Client: My target is an orphan protein, possibly just one domain of it: MSEIQFLNVDLELESKHDISALVEDLKRNAVVLHYDKDDYRELARIESSAEVTSPNKAINHLCELIESCSKAALKQWLGCKKRTFDIGFTSGTSPKCYSQAIDVDTLLRISAIGAGIEITLYPIEK

The starting design is this 92-residue minibinder: NSGKTPAEQILEDIRNFALVVLKTLKNKLIMLNAADSTEQKDKLKADIKSLIEQLVETYQIVSKNPKEYQLSEEQIKELEDVLEKAKKALEQ

Predicted structure:
Amino acid sequence: MSEIQFLNVDLELESKHDISALVEDLKRNAVVLHYDKDDYRELARIESSAEVTSPNKAINHLCELIESCSKAALKQWLGCKKRTFDIGFTSGTSPKCYSQAIDVDTLLRISAIGAGIEITLYPIEK
Amino acid sequence: NSGKTPAEQILEDIRNFALVVLKTLKNKLIMLNAADSTEQKDKLKADIKSLIEQLVETYQIVSKNPKEYQLSEEQIKELEDVLEKAKKALEQ
Repeated sequence: MSEIQFLNVDLELESKHDISALVEDLKRNAVVLHYDKDDYRELARIESSAEVTSPNKAINHLCELIESCSKAALKQWLGCKKRTFDIGFTSGTSPKCYSQAIDVDTLLRISAIGAGIEITLYPIEK
Repeated sequence: NSGKTPAEQILEDIRNFALVVLKTLKNKLIMLNAADSTEQKDKLKADIKSLIEQLVETYQIVSKNPKEYQLSEEQIKELEDVLEKAKKALEQ
């Protein structure tokens, strides 16, 4: 009864410095889920606004947005202590075998912008 | 889309944003229902609150003239239903 499905990729950002220019640049073509700042750090979570049917497509869209940022936004990106693509799935029993690929070109693109990958499974109660 | 005026492109962008935020909110509700830890739930509720605010703003725009935004009555109804479900989820 429970289905395994891809939900989305969340870009997770953490910086000891201002990232408002970065968030503003990403906001034009992405959904800003959260942007919080206090005396100690700034945190942001962003999802692709493009059609997302796979982690590979979602990550490539986010990479494109980051690669096309202004000089000010790129400086803020590079100053982040956390830059992570969090890939979300439900866990379940159907299908018995579930696969999602991240191809070589996407892996190279992730590495080139200095981002990491995280996988989060959300259990579904039976 | 080379045949579209700037005004038509703006309407299409608003429509597309509404549908993306709607889908994103639906996914976050699935995640919230599955979440086990307080930390995960709090993070997801913060996301849902932000998405509700963005969708309400967009809904107020598109609901005045749904046909101009190429949105059906069914799609407007879904926006309303999901917003209500999301607000209730935050009350728990």

How does it sit on the target?

Consultant: It has no reliable placement, so no contacts can be assigned to it. Every structure and outcome we discuss is predicted by computation rather than measured.

Client: What does K28H do in the binder's first helix?

Consultant: K28 has no established partner. The substitution is disfavored by the calculation, and with the placement still uncertain, no contact explains why.

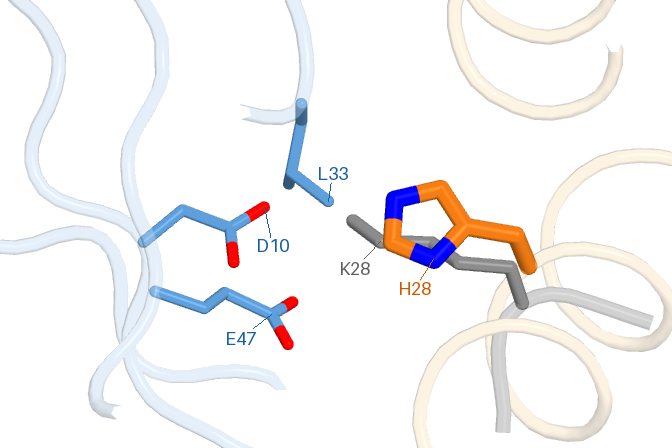
K28H near target D10, L33 and E47, with the old side chain gray, the new one orange and target residues blue. Only one of the repeated predictions is pictured each time, with dashes for its possible hydrogen bonds; the text goes by what most predictions agree on, which may be fewer bonds.

Client: And D47G, in the second helix?

Consultant: D47 also lacks a known partner. This design underperforms the start in silico and remains unplaced. Glycine may loosen the helix.

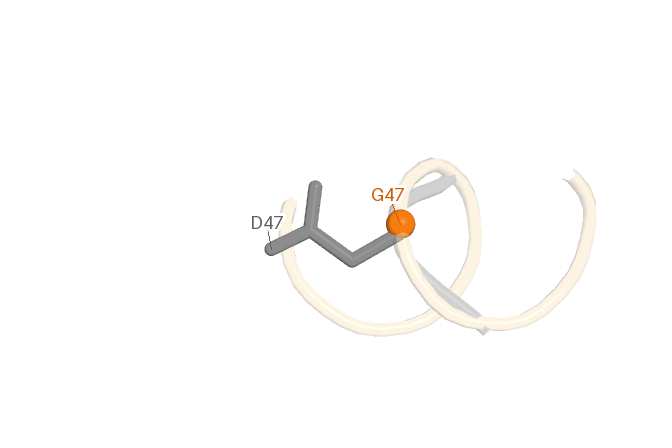
D47G, with the old binder laid onto the new pose.

Client: What about D36E, in a loop?

Consultant: D36 has no assignable contacts, and lengthening it leaves the prediction about level. The binder still finds no definite site.

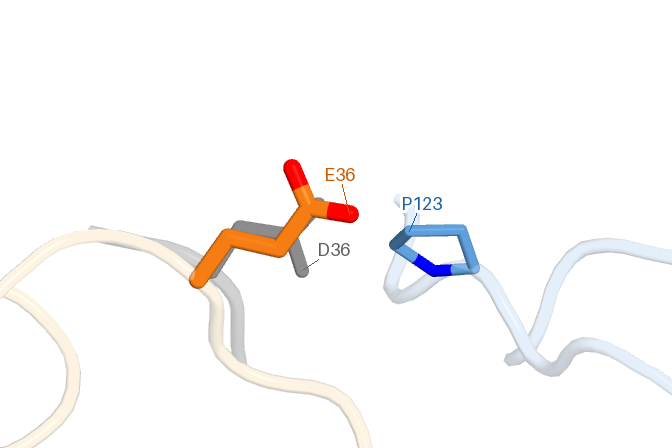
D36E near target P123.

Client: How does K28E+K43L+Q54K fare?

Consultant: These residues span both helices, without known partners. The combination is predicted to bind more weakly, and there is no dependable structure to explain it.

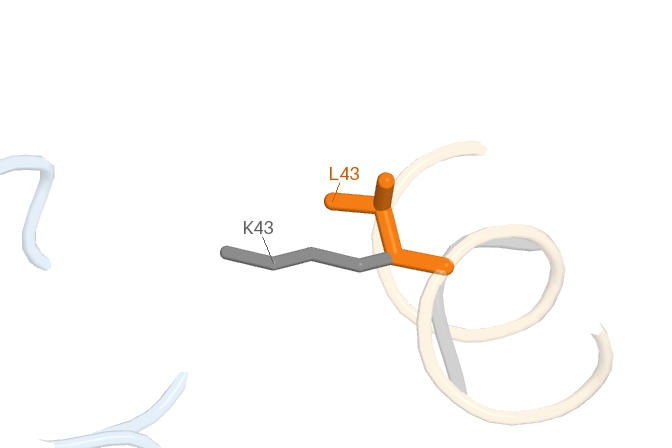
K43L, with the old binder laid onto the new pose.

Client: And T24H, in the first helix?

Consultant: T24 has no defined contacts. With histidine, the modelled interface improves greatly, making this the current lead. H24 rests against target E47 and hydrogen bonds to target N8 and the backbone of S48. Its ring probably anchors the binder by reaching polar groups that threonine cannot.

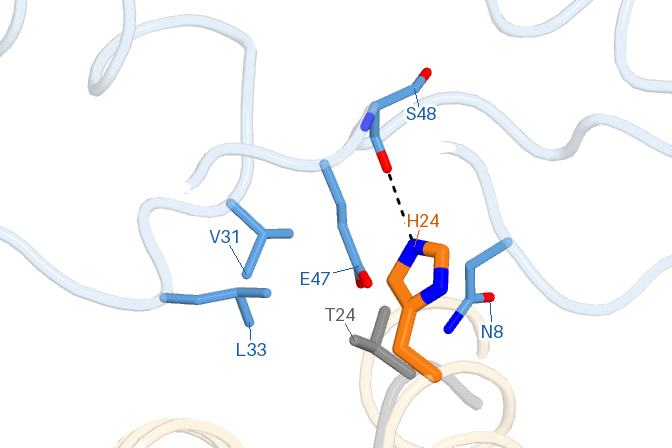
T24H among target N8, V31, L33, E47 and S48.

Client: What happens with M31Q added to that?

Consultant: M31, further along the helix, lies against target L7, N8 and Y122. Predicted binding is essentially unchanged, so methionine stays. Glutamine still meets L7 and Y122, suggesting that a flexible polar chain can also serve.

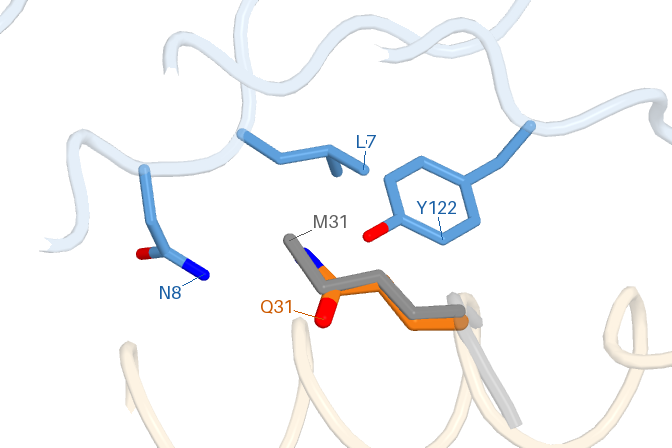
M31Q beside target L7, N8 and Y122.

Client: And V20K+M31Y+A34V?

Consultant: Flanking M31 on the first helix, V20 touches target S49, and A34 meets target Y122 and P123. The calculation strongly disfavors this design, which loses its defined placement. Larger side chains may crowd the interface, but none can be blamed individually.

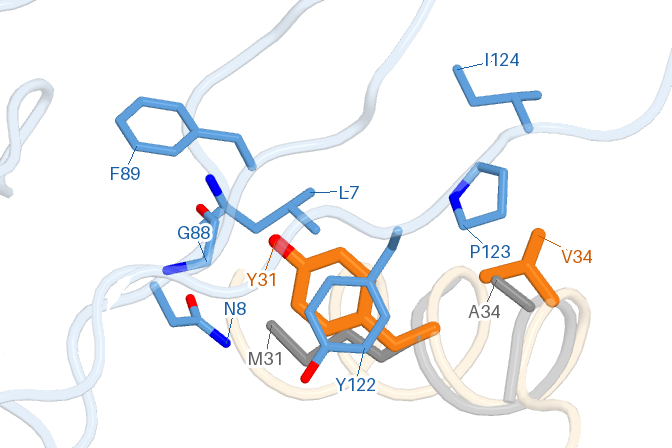
M31Y and A34V laid onto the earlier pose, near target L7, N8, Y122 and P123.

Client: Does N65D matter?

Consultant: N65 sits in a loop without a consistent target partner. The design performs about equally in silico and is not kept. D65 finds no partner either, although binder D47 now touches target R45.

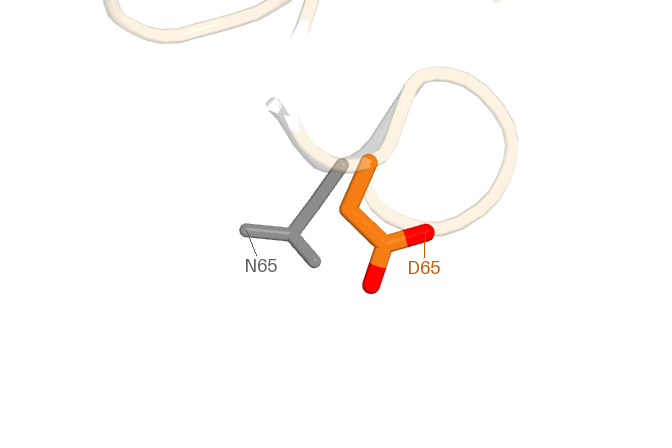
N65D, with no target residue close enough to draw.

Client: What about N27A+M31K+K43E?

Consultant: N27, on the first helix, touches target L7 and hydrogen bonds to its backbone and to target N8. M31 covers target L7, N8 and Y122. K43, on the second helix, pairs with target E12 but lies against the similarly charged target R45.

The combination is predicted to bind far more tightly and becomes the current lead. A27 still touches L7. K31 keeps L7 and Y122, hydrogen bonds to N8 and forms a salt bridge with target D10, while E43 forms one with R45. Binder H24 also settles against N8, and the backbone at binder A46 and D47 hydrogen bonds to target H34. Better charge matching plausibly helps, though this comparison cannot divide the credit.

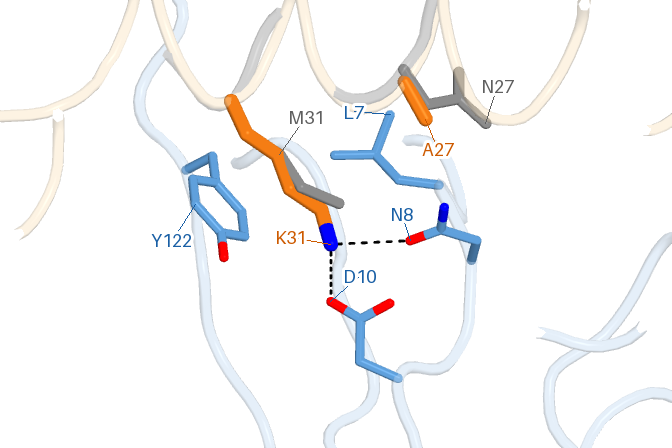
M31K and N27A beside target L7, N8, D10 and Y122.

Client: And I30V?

Consultant: I30, on the first helix, leans on target L7. The calculation shows no real preference, so isoleucine stays. Valine also reaches L7, apparently supplying enough nonpolar surface.

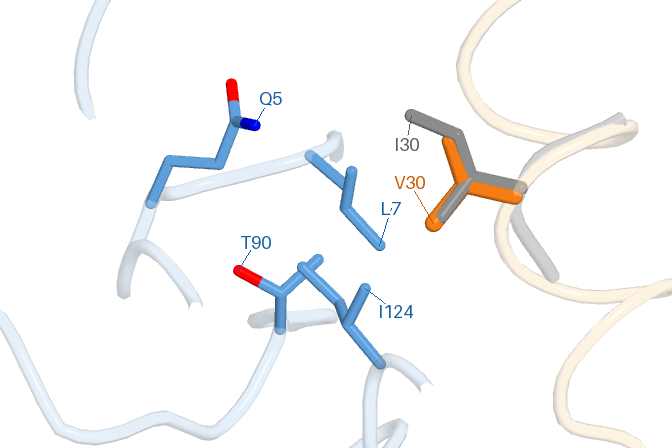
I30V near target Q5, L7, T90 and I124.

Client: How about K31Y+D47W+S50V?

Consultant: K31 engages target L7, N8, D10 and Y122. On the second helix, D47 touches target L33, hydrogen bonds to H34 and pairs with R45, while S50 touches target L33 and hydrogen bonds to its backbone. These substitutions are predicted to destabilize the complex severely, leaving no credible arrangement. Lost polar pairings and added bulk could both contribute.

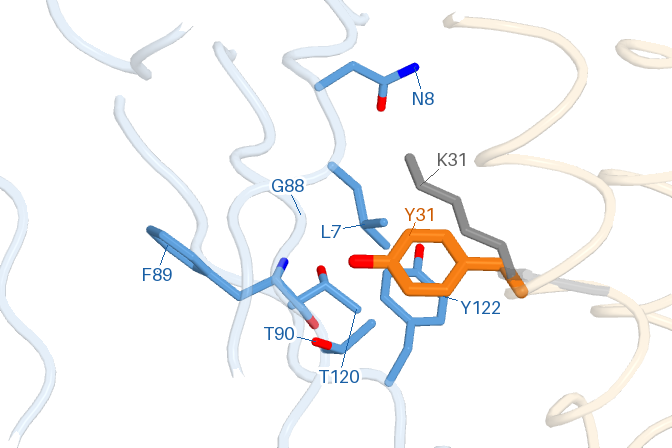
K31Y laid onto the earlier pose, near target L7, N8, T90 and Y122.

Client: What does S50W do alone?

Consultant: It replaces the serine that bonds to the backbone of target L33, and the modelled interface deteriorates. Tryptophan touches L33 without that bond, and the hydrogen bonds from binder A46 and D47 to target H34 disappear, although binder V20 gains contact with target A50. The large ring may displace the second helix.

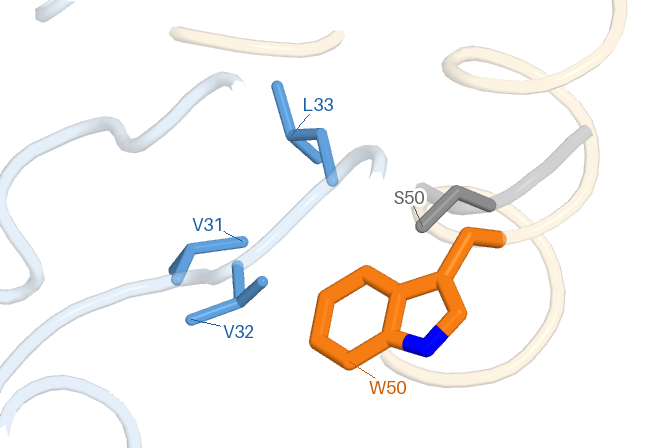
S50W beside target V31, V32 and L33.

Client: And K23T+N33Y+D47E?

Consultant: On the first helix, K23 hydrogen bonds to the backbone of target V52, and N33 just grazes target K126. D47 engages target L33, H34 and R45. The design underperforms badly in silico and cannot be placed reliably. Threonine may fall short of V52, or glutamate may overshoot aspartate's partners, but the effects are not separable.

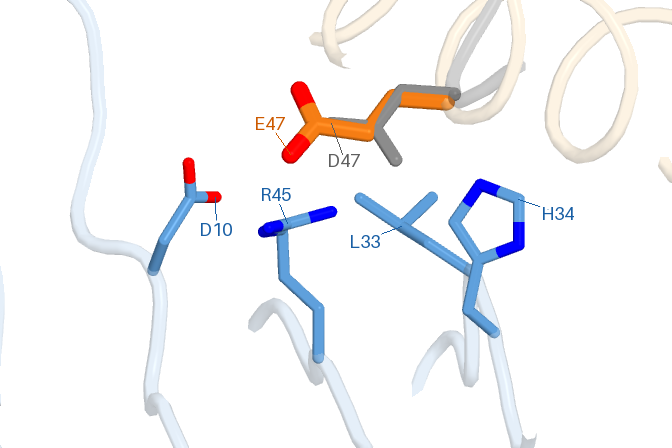
D47E laid onto the earlier pose, near target D10, L33, H34 and R45.

Client: What if A27N restores the original asparagine?

Consultant: A27 simply touches target L7. The reversal is strongly disfavored by the calculation, so alanine itself matters in this background. Asparagine keeps that contact and hydrogen bonds to the L7 backbone, but binder H24 trades packing against target N8 for V31, and binder V20 loses target E51. A small residue probably lets the helix seat better, outweighing a hydrogen bond.

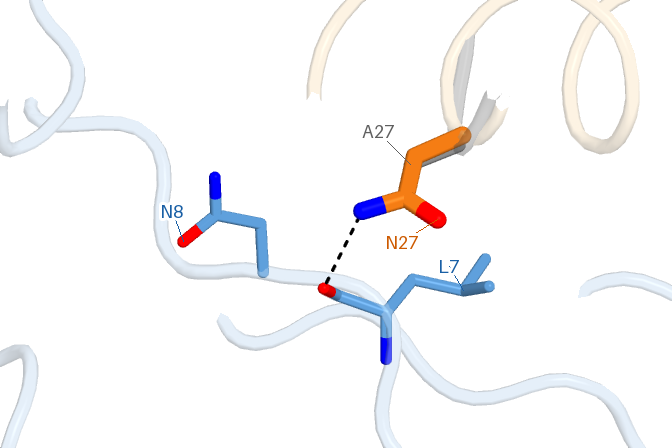
A27N beside target L7 and N8.

Client: And K31R?

Consultant: K31 lies along target L7 and Y122 while bonding to N8 and D10. With arginine, the design is predicted to bind far more weakly, and its placement becomes uncertain. Since the charge is unchanged, the likely problem is fitting arginine's longer reach and broader tip.

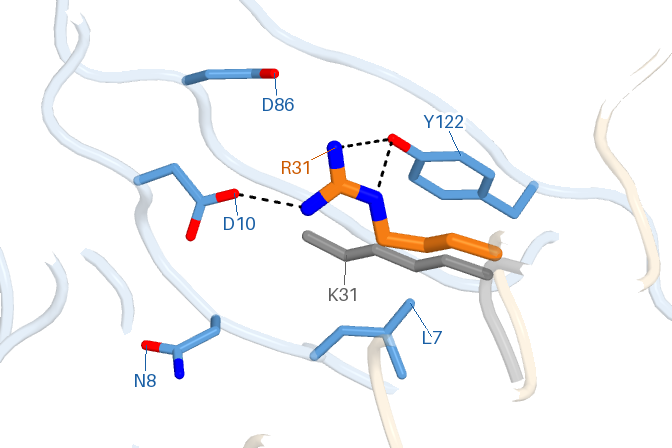
K31R near target L7, N8, D10, D86 and Y122.

Client: What about S50N?

Consultant: S50 supplies the hydrogen bond to the backbone of target L33. Asparagine is predicted to destabilize the complex. Like tryptophan, it touches L33, but that bond and the neighboring ones to target H34 are lost. Polarity alone seems insufficient without serine's compact geometry.

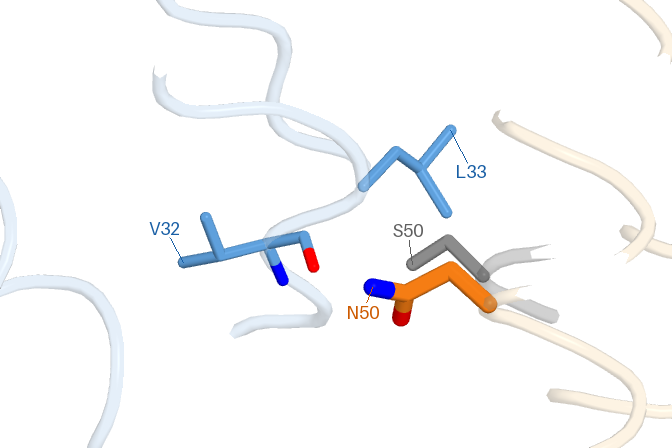
S50N beside target V32 and L33.

Client: And L51V, next door?

Consultant: L51 rests on target L33. The modelled interface deteriorates sharply. Valine only brushes L33, and the backbone bonds from binder A46 and D47 to target H34 vanish, though binder V20 gains target A50. Leucine's reach probably keeps this helix seated.

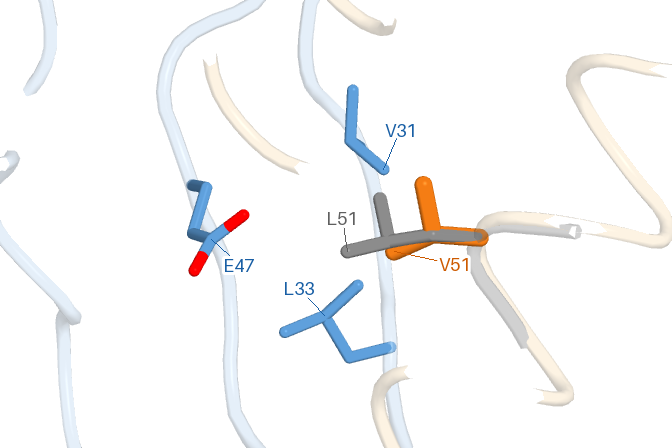
L51V near target V31, L33 and E47.

Client: How does N16K fare?

Consultant: N16, on the first helix, has no persistent target contact. This design outperforms the current lead in silico and replaces it. K16 has no persistent partner either, but neighboring binder F17 now lies against target V31 and S49. The benefit may be indirect, as lysine's own contacts do not explain it.

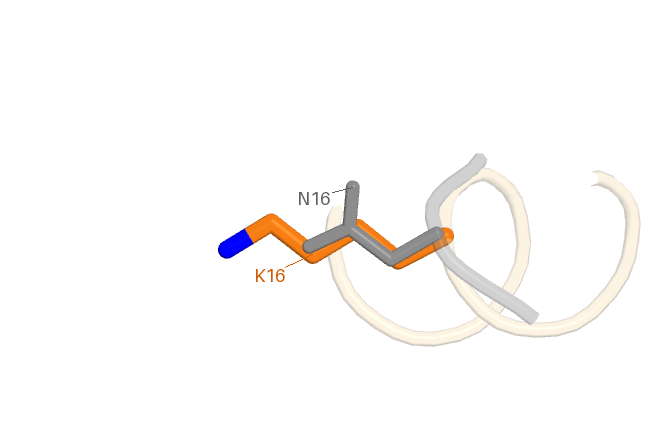
N16K, with no target residue close enough to draw.

Client: And I30D?

Consultant: I30 covers target L7. Aspartate is heavily disfavored by the calculation, and the binder loses its settled position. Given that valine is tolerated, the likely cost is putting a charge against a nonpolar side chain.

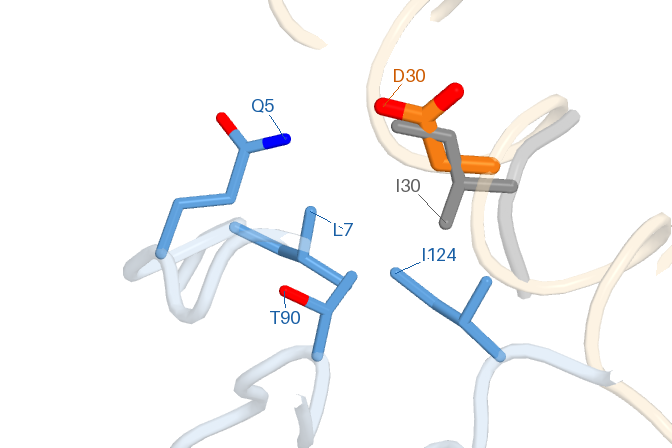
I30D near target Q5, L7, T90 and I124.

Client: Which design comes out best overall?

Consultant: The one carrying N16K+T24H+N27A+M31K+K43E, which has a confidently modelled interface and is predicted to bind far more tightly than the start: NSGKTPAEQILEDIRKFALVVLKHLKAKLIKLNAADSTEQKDELKADIKSLIEQLVETYQIVSKNPKEYQLSEEQIKELEDVLEKAKKALEQ

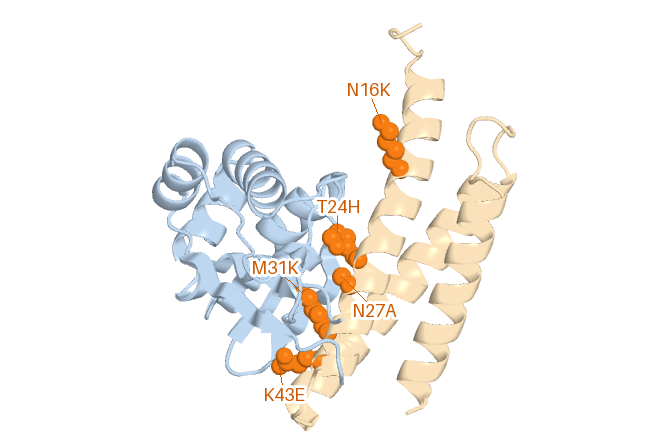
The whole final complex, with the target pale blue, the binder pale orange and side chains that differ from the start as orange spheres.

Client: So what does this target want from a binder?

Consultant: The predictions favor two helices laid over its strands and adjoining loops. On the first, they favor histidine at 24, hydrogen bonding to target N8, E47 and the S48 backbone. Against target L7, they prefer a small alanine at 27 and nonpolar isoleucine or valine at 30. Lysine at 31 fits along target Y122 and reaches D10, and lysine at 16 seems to help indirectly. Binder K28 pairs with target D10 and E47, while binder F17, V20, K23 and A34 extend the contact onto the loops.

On the second helix, the favored design faces target R45 with acidic residues at 43 and 47. It meets target L33 with serine at 50 for the backbone and leucine at 51 for nonpolar contact, while binder Q54 bonds to the backbone of target V32.

The predictions argue against asparagine at 27, aspartate at 30, arginine at 31, larger residues at 50 and a shorter one at 51. Tyrosine at 31 and longer residues at 47 are suspect too, though they appear only in combinations. Across this surface, side-chain size and reach seem to matter even when the charge or polarity is suitable.